# Mutating a minibinder against AlkX

The target was AlkX, an HTH-type transcriptional regulator from Actinomycetes.

Target sequence: MSTPSATVAPVKRIPYAEASRALLRDSVLDAMRDLLLTRDWSAITLSDVARAAGISRQTIYNEFGSRQGLAQGYALRLADRLVDNVHASLDANVGNFYEAFLQGFRSFFAESAADPLVISLLTGVAKPDLLQLITTDSAPIITRASARLAPAFTDTWVATTDNDANVLSRAIVRLCLSYVSMPPEADHDVAADLARLITPFAERHGVINVP

Starting binder sequence: NDELEEEIEDLLEEAEDFIEDAEELIEGLSEESQAKFLHALARLARVVASVAEKTKNDAKLFREIRAVLRAWMRKIRRKILEKLKEEADDADND

Co-folded model of the target and the binder:
């Protein structure tokens, strides 16, 4: 018996097999997050995560490819939080580009600072491996997170073109990645800095200003 | 205040009519494109309802936001029409 059958929401058009895989991936990442609450990433194996998720190690390997691929998947889900926060703040602040971006970034940075993988990155023994993931091996994260963020600019009241949404999204993802991995000095309001930086671009190229 | 309430009801009707029209238009698109536009339309519906509630006592704010929402609806329609043309052209080339 399937509980994720079609609803009024857009999810009713997702094939059952695709929805089942998404649920599986989320379950694995949730198990990883739970382990990270008490252990540094360096002390967590794929077997640990498999046991916690109630699935085989082979299933995790098939879905994520490696321990590093699992961490990459987790980082991408964390980037989805950025996307969700930006969408929510845009909905709450129609017509107010600065406030919408400020609120979205503040929520994201607050959430990421509390995230156990980010804490492991900043303070843990596995810092070199996690840092490599978000620097030299970061192309998959940047490409996919940018693609997931772009609809926040094309498909909302911001309503930019695809090209401008891609420019915004690639810049925002890279800057957010940099700030998460290398937090600024205590007197910097990163969310305000980013909102101030991108607001003029969004105002110039968005719903109000059409070239 | 009665004037504002009437203006808000007019926007709600306008958005409902727009969404119904847009849902018919997107039926000509691929399933992937339909899903994307359905997500955008659902967001529009939620945002319009939220604006109606948040601005029910602030006519100036309502009218400013209404202009943004109307521009957004026009852009959604334009994007749907562009995608319909694009997918029709791709089908002709195959």
């Amino acid at each position: 018996m399937s509980t994720p059958s079609a609803t009024v929401a857009p999810v009713k058009r997702i094939p059952y097999a695709e929805a089942s895989r998404a649920l599986l991936r989320d379950s694995v990442l949730d198990a990883m997050r739970d382990l990270l609450l008490t252990r540094d990433w360096s002390a967590i194996t794929l077997s640990d995560v498999a046991r916690a998720a109630g699935i085989s190690r082979q299933t995790i390997y098939n879905e994520f490819g490696s321990r590093q691929g699992l961490a990459q998947g987790y980082a991408l889900r964390l980037a989805d939080r950025l996307v969700d926060n930006v969408h929510a703040s845009l909905d709450a602040n129609v017509g107010n580009f600065y406030e919408a971006f400020l609120q979205g970034f503040r929520s994201f940075f607050a959430e990421s600072a509390a995230d156990p993988l980010v804490i492991s990155l900043l303070t843990g023994v596995a810092k070199p491996d996690l840092l490599q993931l978000i620097t030299t091996d970061s192309a998959p994260i940047i490409t996919r997170a940018s693609a997931r963020l772009a609809p926040a600019f094309t498909d909302t009241w911001v309503a930019t073109t695809d090209n401008d949404a891609n420019v915004l999204s690639r810049a925002i993802v890279r800057l957010c990645l940099s700030y998460v991995s290398m937090p600024p000095e205590a007197d910097h309001d990163v969310a305000a800095d980013l909102a101030r930086l991108i607001t003029p671009f969004a105002e110039r190229h968005g719903v109000i200003n059409v070239p | 205040n009665d004037e504002l309430e009437e203006e808000i009801e007019d926007l709600l009707e306008e958005a409902e009519d727009f969404i119904e029209d847009a849902e018919e238009l997107i039926e000509g698109l691929s399933e992937e494109s339909q899903a994307k536009f359905l997500h955008a339309l659902a967001r529009l519906a939620r945002v319009v309802a939220s604006v109606a509630e948040k601005t029910k006592n602030d006519a100036k704010l309502f009218r400013e936001i209404r202009a943004v929402l109307r521009a957004w609806m026009r852009k959604i329609r334009r994007k749907i029409l562009e995608k319909l043309k694009e997918e029709a052209d791709d089908a002709d080339n195959d």

Every structure and every effect on binding described here was predicted by computation, not measured.

Round 1. Mutating the binder's Trp72 to Tyr, in helix 3, was predicted to weaken binding. The tryptophan had rested against the target's Thr156 and Trp157 and hydrogen-bonded to the backbone of Thr156. With tyrosine, the binder could not be placed reliably, perhaps because the smaller ring could not supply both the packing and the bond. The starting design remained the running best.

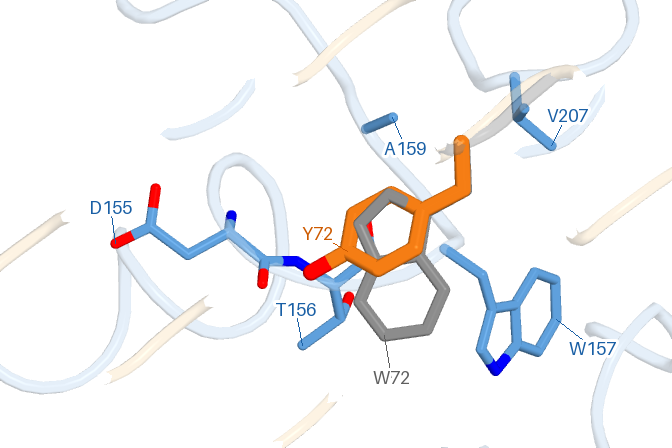
Binder Trp72 (gray) to Tyr (orange), overlaid on the earlier pose, with target residues including Thr156 and Trp157 in blue. Only one of the repeated predictions is pictured each time, with dashes for its possible hydrogen bonds; the text goes by what most predictions agree on, which may be fewer bonds.

Round 2. Arg43 to Met, in the binder's helix 2, scored below the running best. Arginine had formed a salt bridge with the target's Asp91, and had both packed against and hydrogen-bonded to its His87. Methionine keeps a long, flexible chain but has neither the charge nor the hydrogen-bond donors, which may be why no dependable binding pose emerged. Arginine stayed.

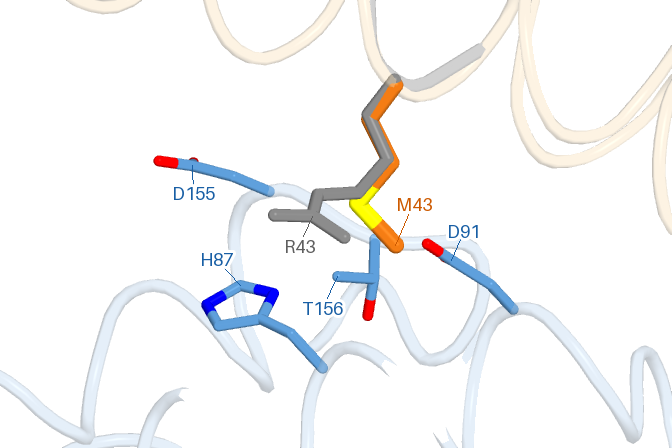
Binder Arg43 to Met, overlaid on the earlier pose beside the target's His87 and Asp91.

Round 3. Ala71 to Val, in helix 3 of the binder, was computed to be unfavorable. The alanine had only grazed the target's Val207, and the variant's position on the target was uncertain. So faint a contact did not explain the result, and the mutation was dropped.

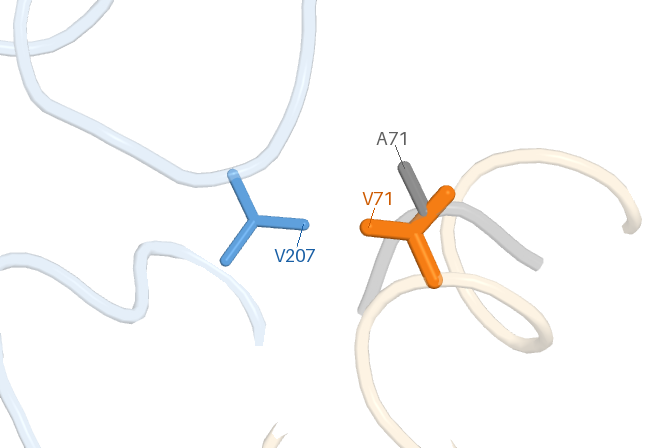
Binder Ala71 to Val, with the target's Val207.

Round 4. Changing the binder's Lys36 to Ser, in helix 2, gave a predicted loss. Lysine had been just within reach of the target's Asp155, while the serine variant had no well-defined pose. A loose attraction between opposite charges may have been lost, though the contact was too light to be sure. Lysine was retained.

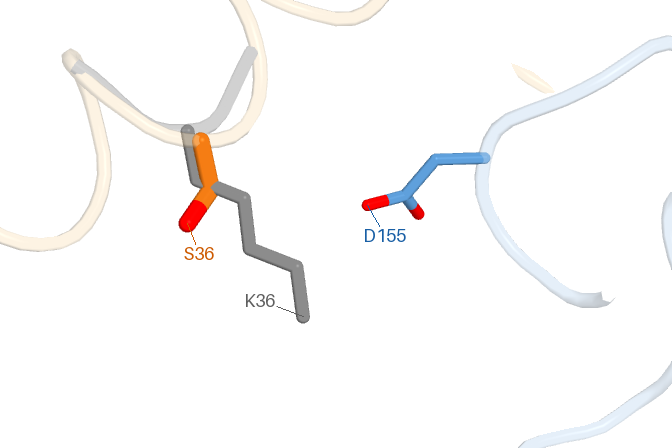
Binder Lys36 to Ser, overlaid on the earlier pose near the target's Asp155.

Round 5. Leu69 to Ser, in the binder's helix 3, was predicted to weaken binding. Leucine had made a hydrophobic contact with Val94, in a loop of the target. Small, polar serine is poorly suited to covering a valine, and the complex could no longer be modelled with confidence. The starting design was still the running best.

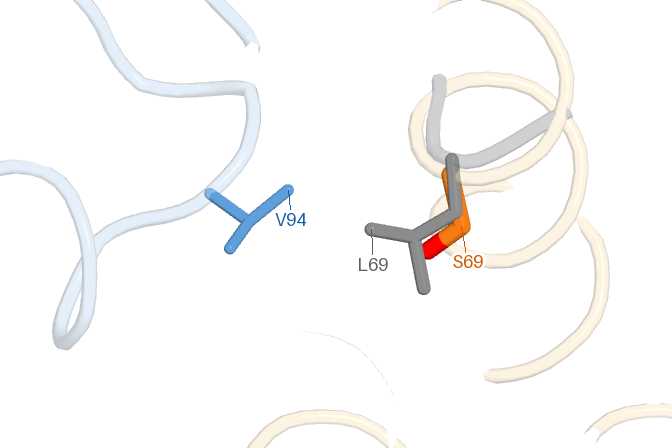
Binder Leu69 to Ser, overlaid on the earlier pose next to the target's Val94.

Round 6. Ala40 to Gln, in helix 2 of the binder, was computed to be favorable. Where alanine had hardly reached the target's Asp155, glutamine packed against it, and the binder shifted on the target. A longer side chain with a polar tip plausibly made a better neighbor for this acidic residue, although the shift may also have contributed. The Gln40 variant became the running best.

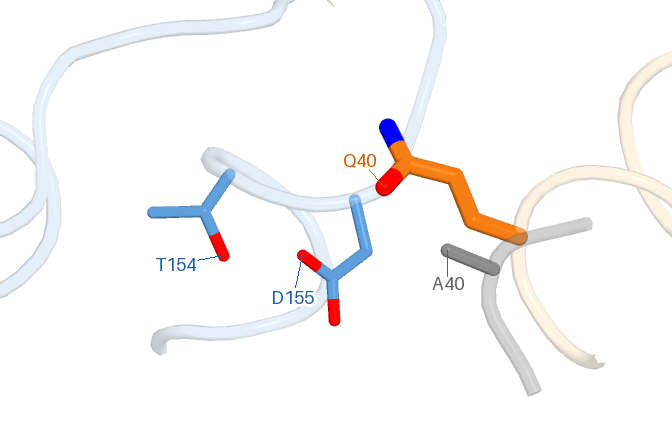
Binder Ala40 to Gln, with the target's Thr154 and Asp155.

Round 7. The binder's Ala35 to Leu, also in helix 2, scored about level with the running best. Neither side chain made a lasting contact with the target, so the extra bulk apparently had little to work with. The pose moved and the binder's Val68 picked up a contact with the target's Val94, but with no net predicted benefit. The mutation was not carried forward.

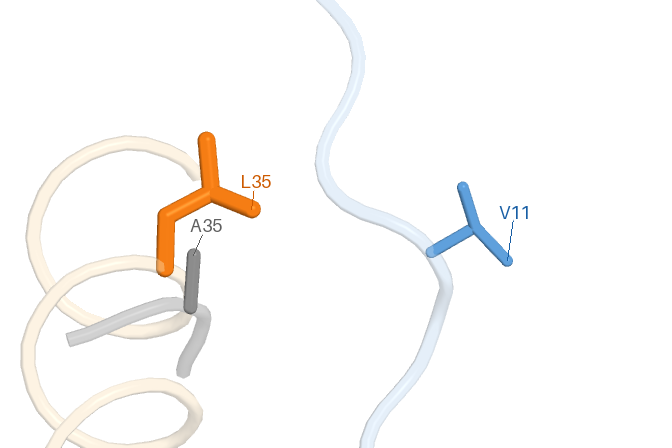
Binder Ala35 to Leu, with the target's Val11.

Round 8. Lys75 to Ala, in the binder's helix 3, was predicted to strengthen binding. Lysine had lain against the target's Ala159 and Val210 and hydrogen-bonded to the Ala159 backbone, whereas alanine only brushed Ala159. Elsewhere, the target's Val94 gained a contact with the binder's Val68 and lost one with its Val51. These contacts did not readily explain the gain; possibly the lysine cost more to immobilize and strip of water than its interactions repaid. Ala75 joined Gln40 in the running best.

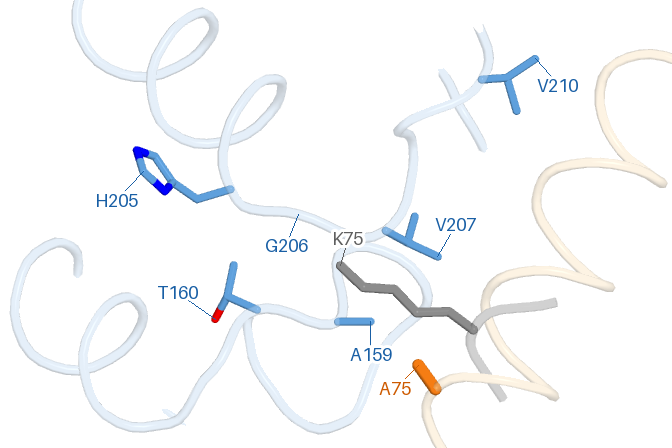
Binder Lys75 to Ala, among target residues including Ala159, Gly206 and Val210.

Round 9. A predicted loss followed from mutating the binder's Leu41 to Arg, in helix 2. Leucine had made a glancing contact with the target's Val8, and arginine found no consistent partner on the target. That small difference left the cause unclear, though a charge in place of a hydrophobic side chain could have disturbed the binder's own packing. Leucine was kept.

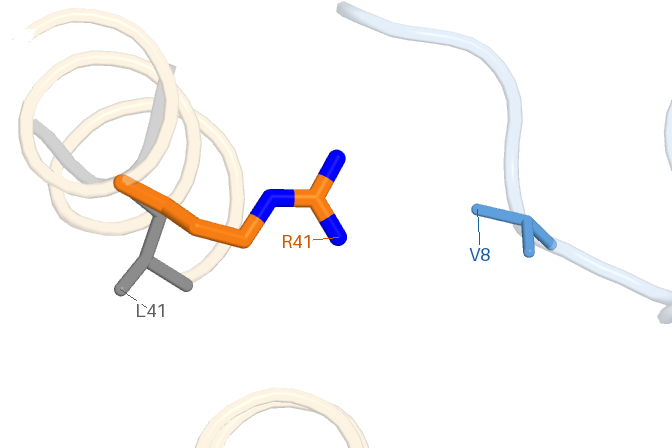
Binder Leu41 to Arg, with the target's Val8.

Round 10. Arg43 to Phe, in the binder's helix 2, scored far below the running best. The ring leaned on the target's Asp91 and Thr156, but the salt bridge to Asp91 and the hydrogen bond to the target's His87 were gone. The binder's Val47 and Val68 also lost their respective contacts with the target's Asp91 and Val94. Together with the methionine result, this suggested that nonpolar bulk could not replace arginine's charge and hydrogen bonding. The mutation was discarded.

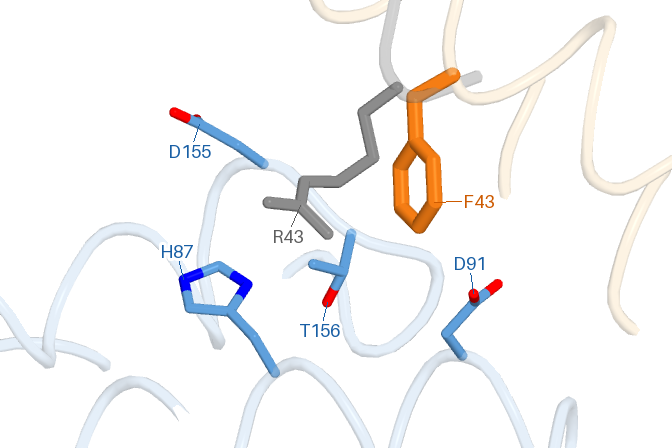
Binder Arg43 to Phe, with the target's His87, Asp91, Asp155 and Thr156.

Round 11. Mutating the binder's Ile65 to Gln, in helix 3, brought a predicted gain. Isoleucine had simply packed against the target's Val94; glutamine kept that contact and added a hydrogen bond to the same residue's backbone. Loops often leave backbone groups available for bonding, and the amide probably took advantage of one. The binder's Val51 also regained its contact with the target's Val94, and the binder's Ala71 settled against the target's Val207. The running best now carried Gln40, Gln65 and Ala75.

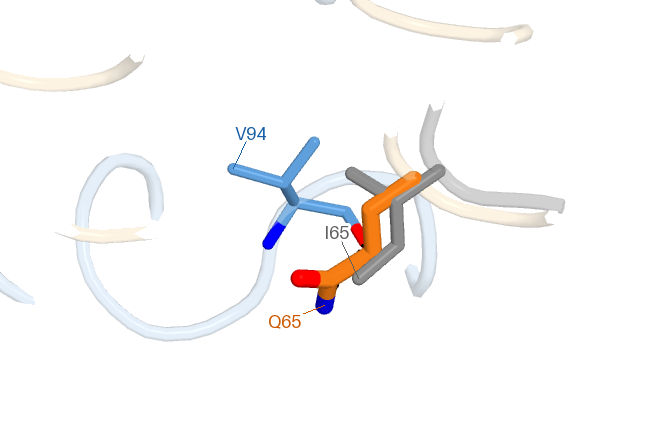
Binder Ile65 to Gln, beside the target's Val94.

Round 12. Val68 to Lys, in helix 3 of the binder, was computed to be strongly unfavorable. Valine had nestled among the target's Val94, Gly95, Trp157 and Ile208, a largely hydrophobic patch. The lysine variant gave no trustworthy pose, most likely because binding in the same way would have buried a long, charged side chain among nonpolar neighbors. Valine stayed in place.

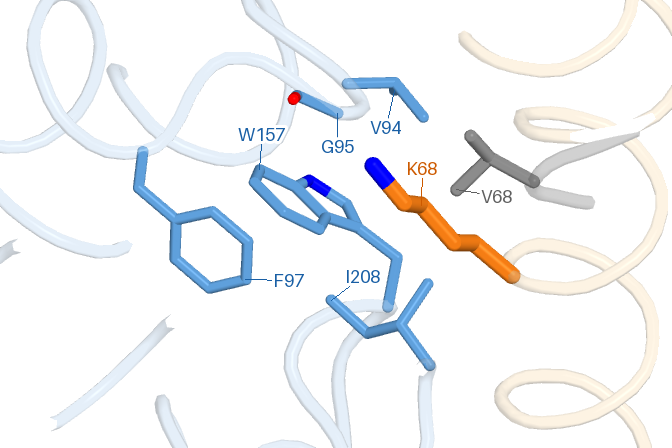
Binder Val68 to Lys, with the target's Val94, Gly95, Phe97, Trp157 and Ile208.

Round 13. Predicted binding was essentially unchanged by Ala71 to Leu, in the binder's helix 3. Both side chains sat against the target's Val207, and the larger one reached no new partner. Since leucine was tolerated, size alone seemed an unlikely reason for valine's predicted loss in round 3; valine's poorer fit to helices, or the different design it was tested in, may have mattered. The running best kept alanine.

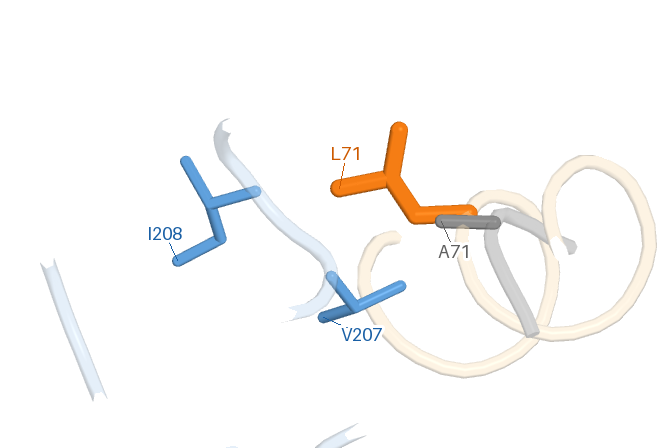
Binder Ala71 to Leu, near the target's Val207 and Ile208.

Round 14. The binder's Leu69 to Ala, in helix 3, scored below the running best. Alanine did not maintain leucine's contact with the target's Val94, and the binder's Ala71 no longer packed against the target's Val207. As with serine, the side chain was probably too short, and being nonpolar did not make up for that. The mutation was set aside.

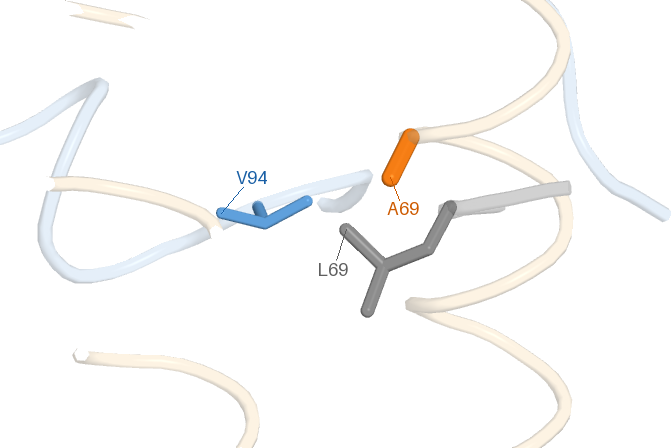
Binder Leu69 to Ala, with the target's Val94.

Round 15. Gln65 to Trp, in the binder's helix 3, produced a large predicted loss. Tryptophan preserved both the packing and the backbone hydrogen bond with the target's Val94, so those contacts did not account for it. The binder moved, however: its Val47 left the target's Asp91, and its Arg43 came against the target's Thr156. The bulky ring may have forced a poorer fit across the interface. Gln65 was retained.

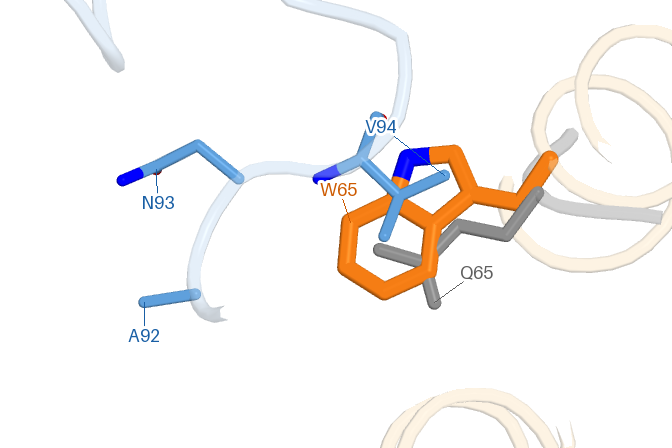
Binder Gln65 to Trp, alongside the target's Ala92, Asn93 and Val94.

Round 16. Val68 to Ile, in helix 3 of the binder, was computed to be roughly neutral. Isoleucine still met the target's Val94, Gly95 and Trp157, and exchanged the target's Ile208 for Val207, which in turn lost its contact with the binder's Ala71. The patch appeared to accept a slightly larger hydrophobic side chain without rewarding it. The running best kept valine.

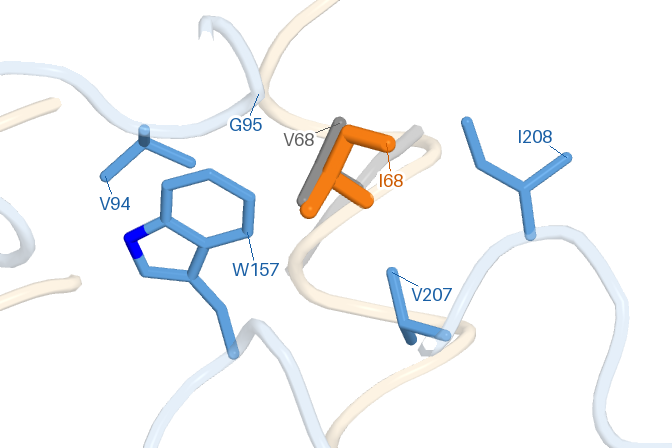
Binder Val68 to Ile, with the target's Val94, Gly95, Trp157, Val207 and Ile208.

Round 17. Changing the binder's Leu69 to Phe, in helix 3, was predicted to weaken binding. Both residues packed against the target's Val94, so the contacts offered no clear reason. With serine and alanine also computed to be unfavorable, the position seemed to prefer leucine's size and shape to either a short side chain or a flat ring. Leucine stayed.

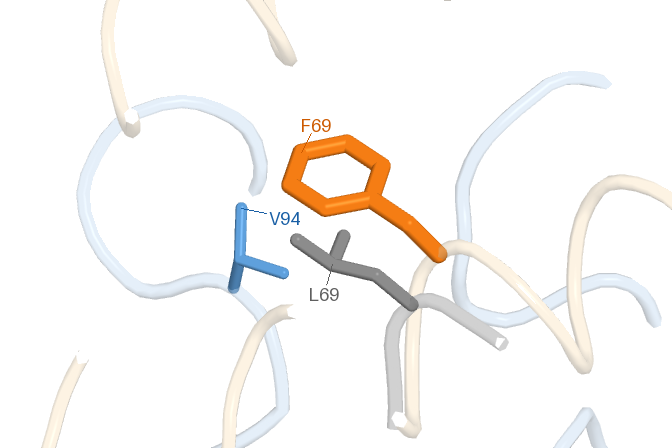
Binder Leu69 to Phe, next to the target's Val94.

The best design overall came from round 11 and combined Ala40 to Gln, Ile65 to Gln and Lys75 to Ala. In the predictions it scored far above the starting design, and its interface was modelled with confidence.

Final binder sequence: NDELEEEIEDLLEEAEDFIEDAEELIEGLSEESQAKFLHQLARLARVVASVAEKTKNDAKLFREQRAVLRAWMRAIRRKILEKLKEEADDADND

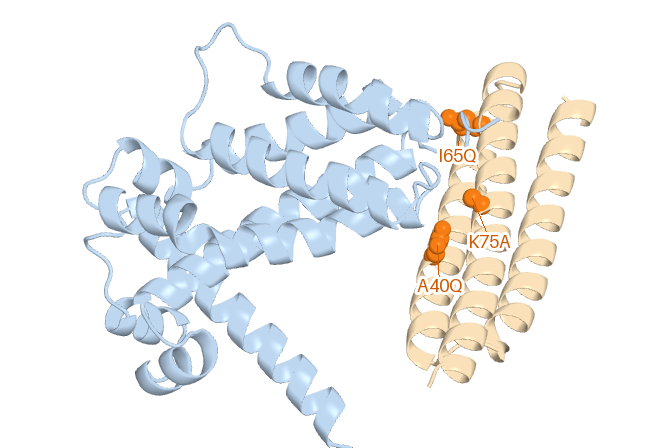
The whole final complex, with the target in pale blue, the binder in pale orange and the binder's Gln40, Gln65 and Ala75 side chains as orange spheres.

Against AlkX, the predictions favored a binder whose helix 3 covered the target's loops with well-fitted hydrophobic side chains and hydrogen-bonded to their backbone. That meant valine or isoleucine at binder position 68 for the patch around the target's Val94 and Trp157, leucine at 69 against that same valine, and tryptophan at 72 for the target's Thr156 and Trp157. Glutamine at binder position 65 supplied both packing and a backbone bond. Alanine was enough at 71 and was preferred to lysine at 75. The binder's Lys79 bonded to the backbone of the target's Thr154 and Thr160, but was never varied.

On helix 2, the predictions favored polar partners for the target's polar residues: arginine at binder position 43 for His87 and Asp91, and glutamine at 40 for Asp155. The binder's Val47 and Val51 added packing that went untested, while its Lys36 and Leu41 were preferred to the replacements tried despite their faint contacts. The changes to avoid, judging by the largest predicted losses, were a positive charge at binder position 68, a nonpolar ring in place of Arg43 and a bulky aromatic at 65.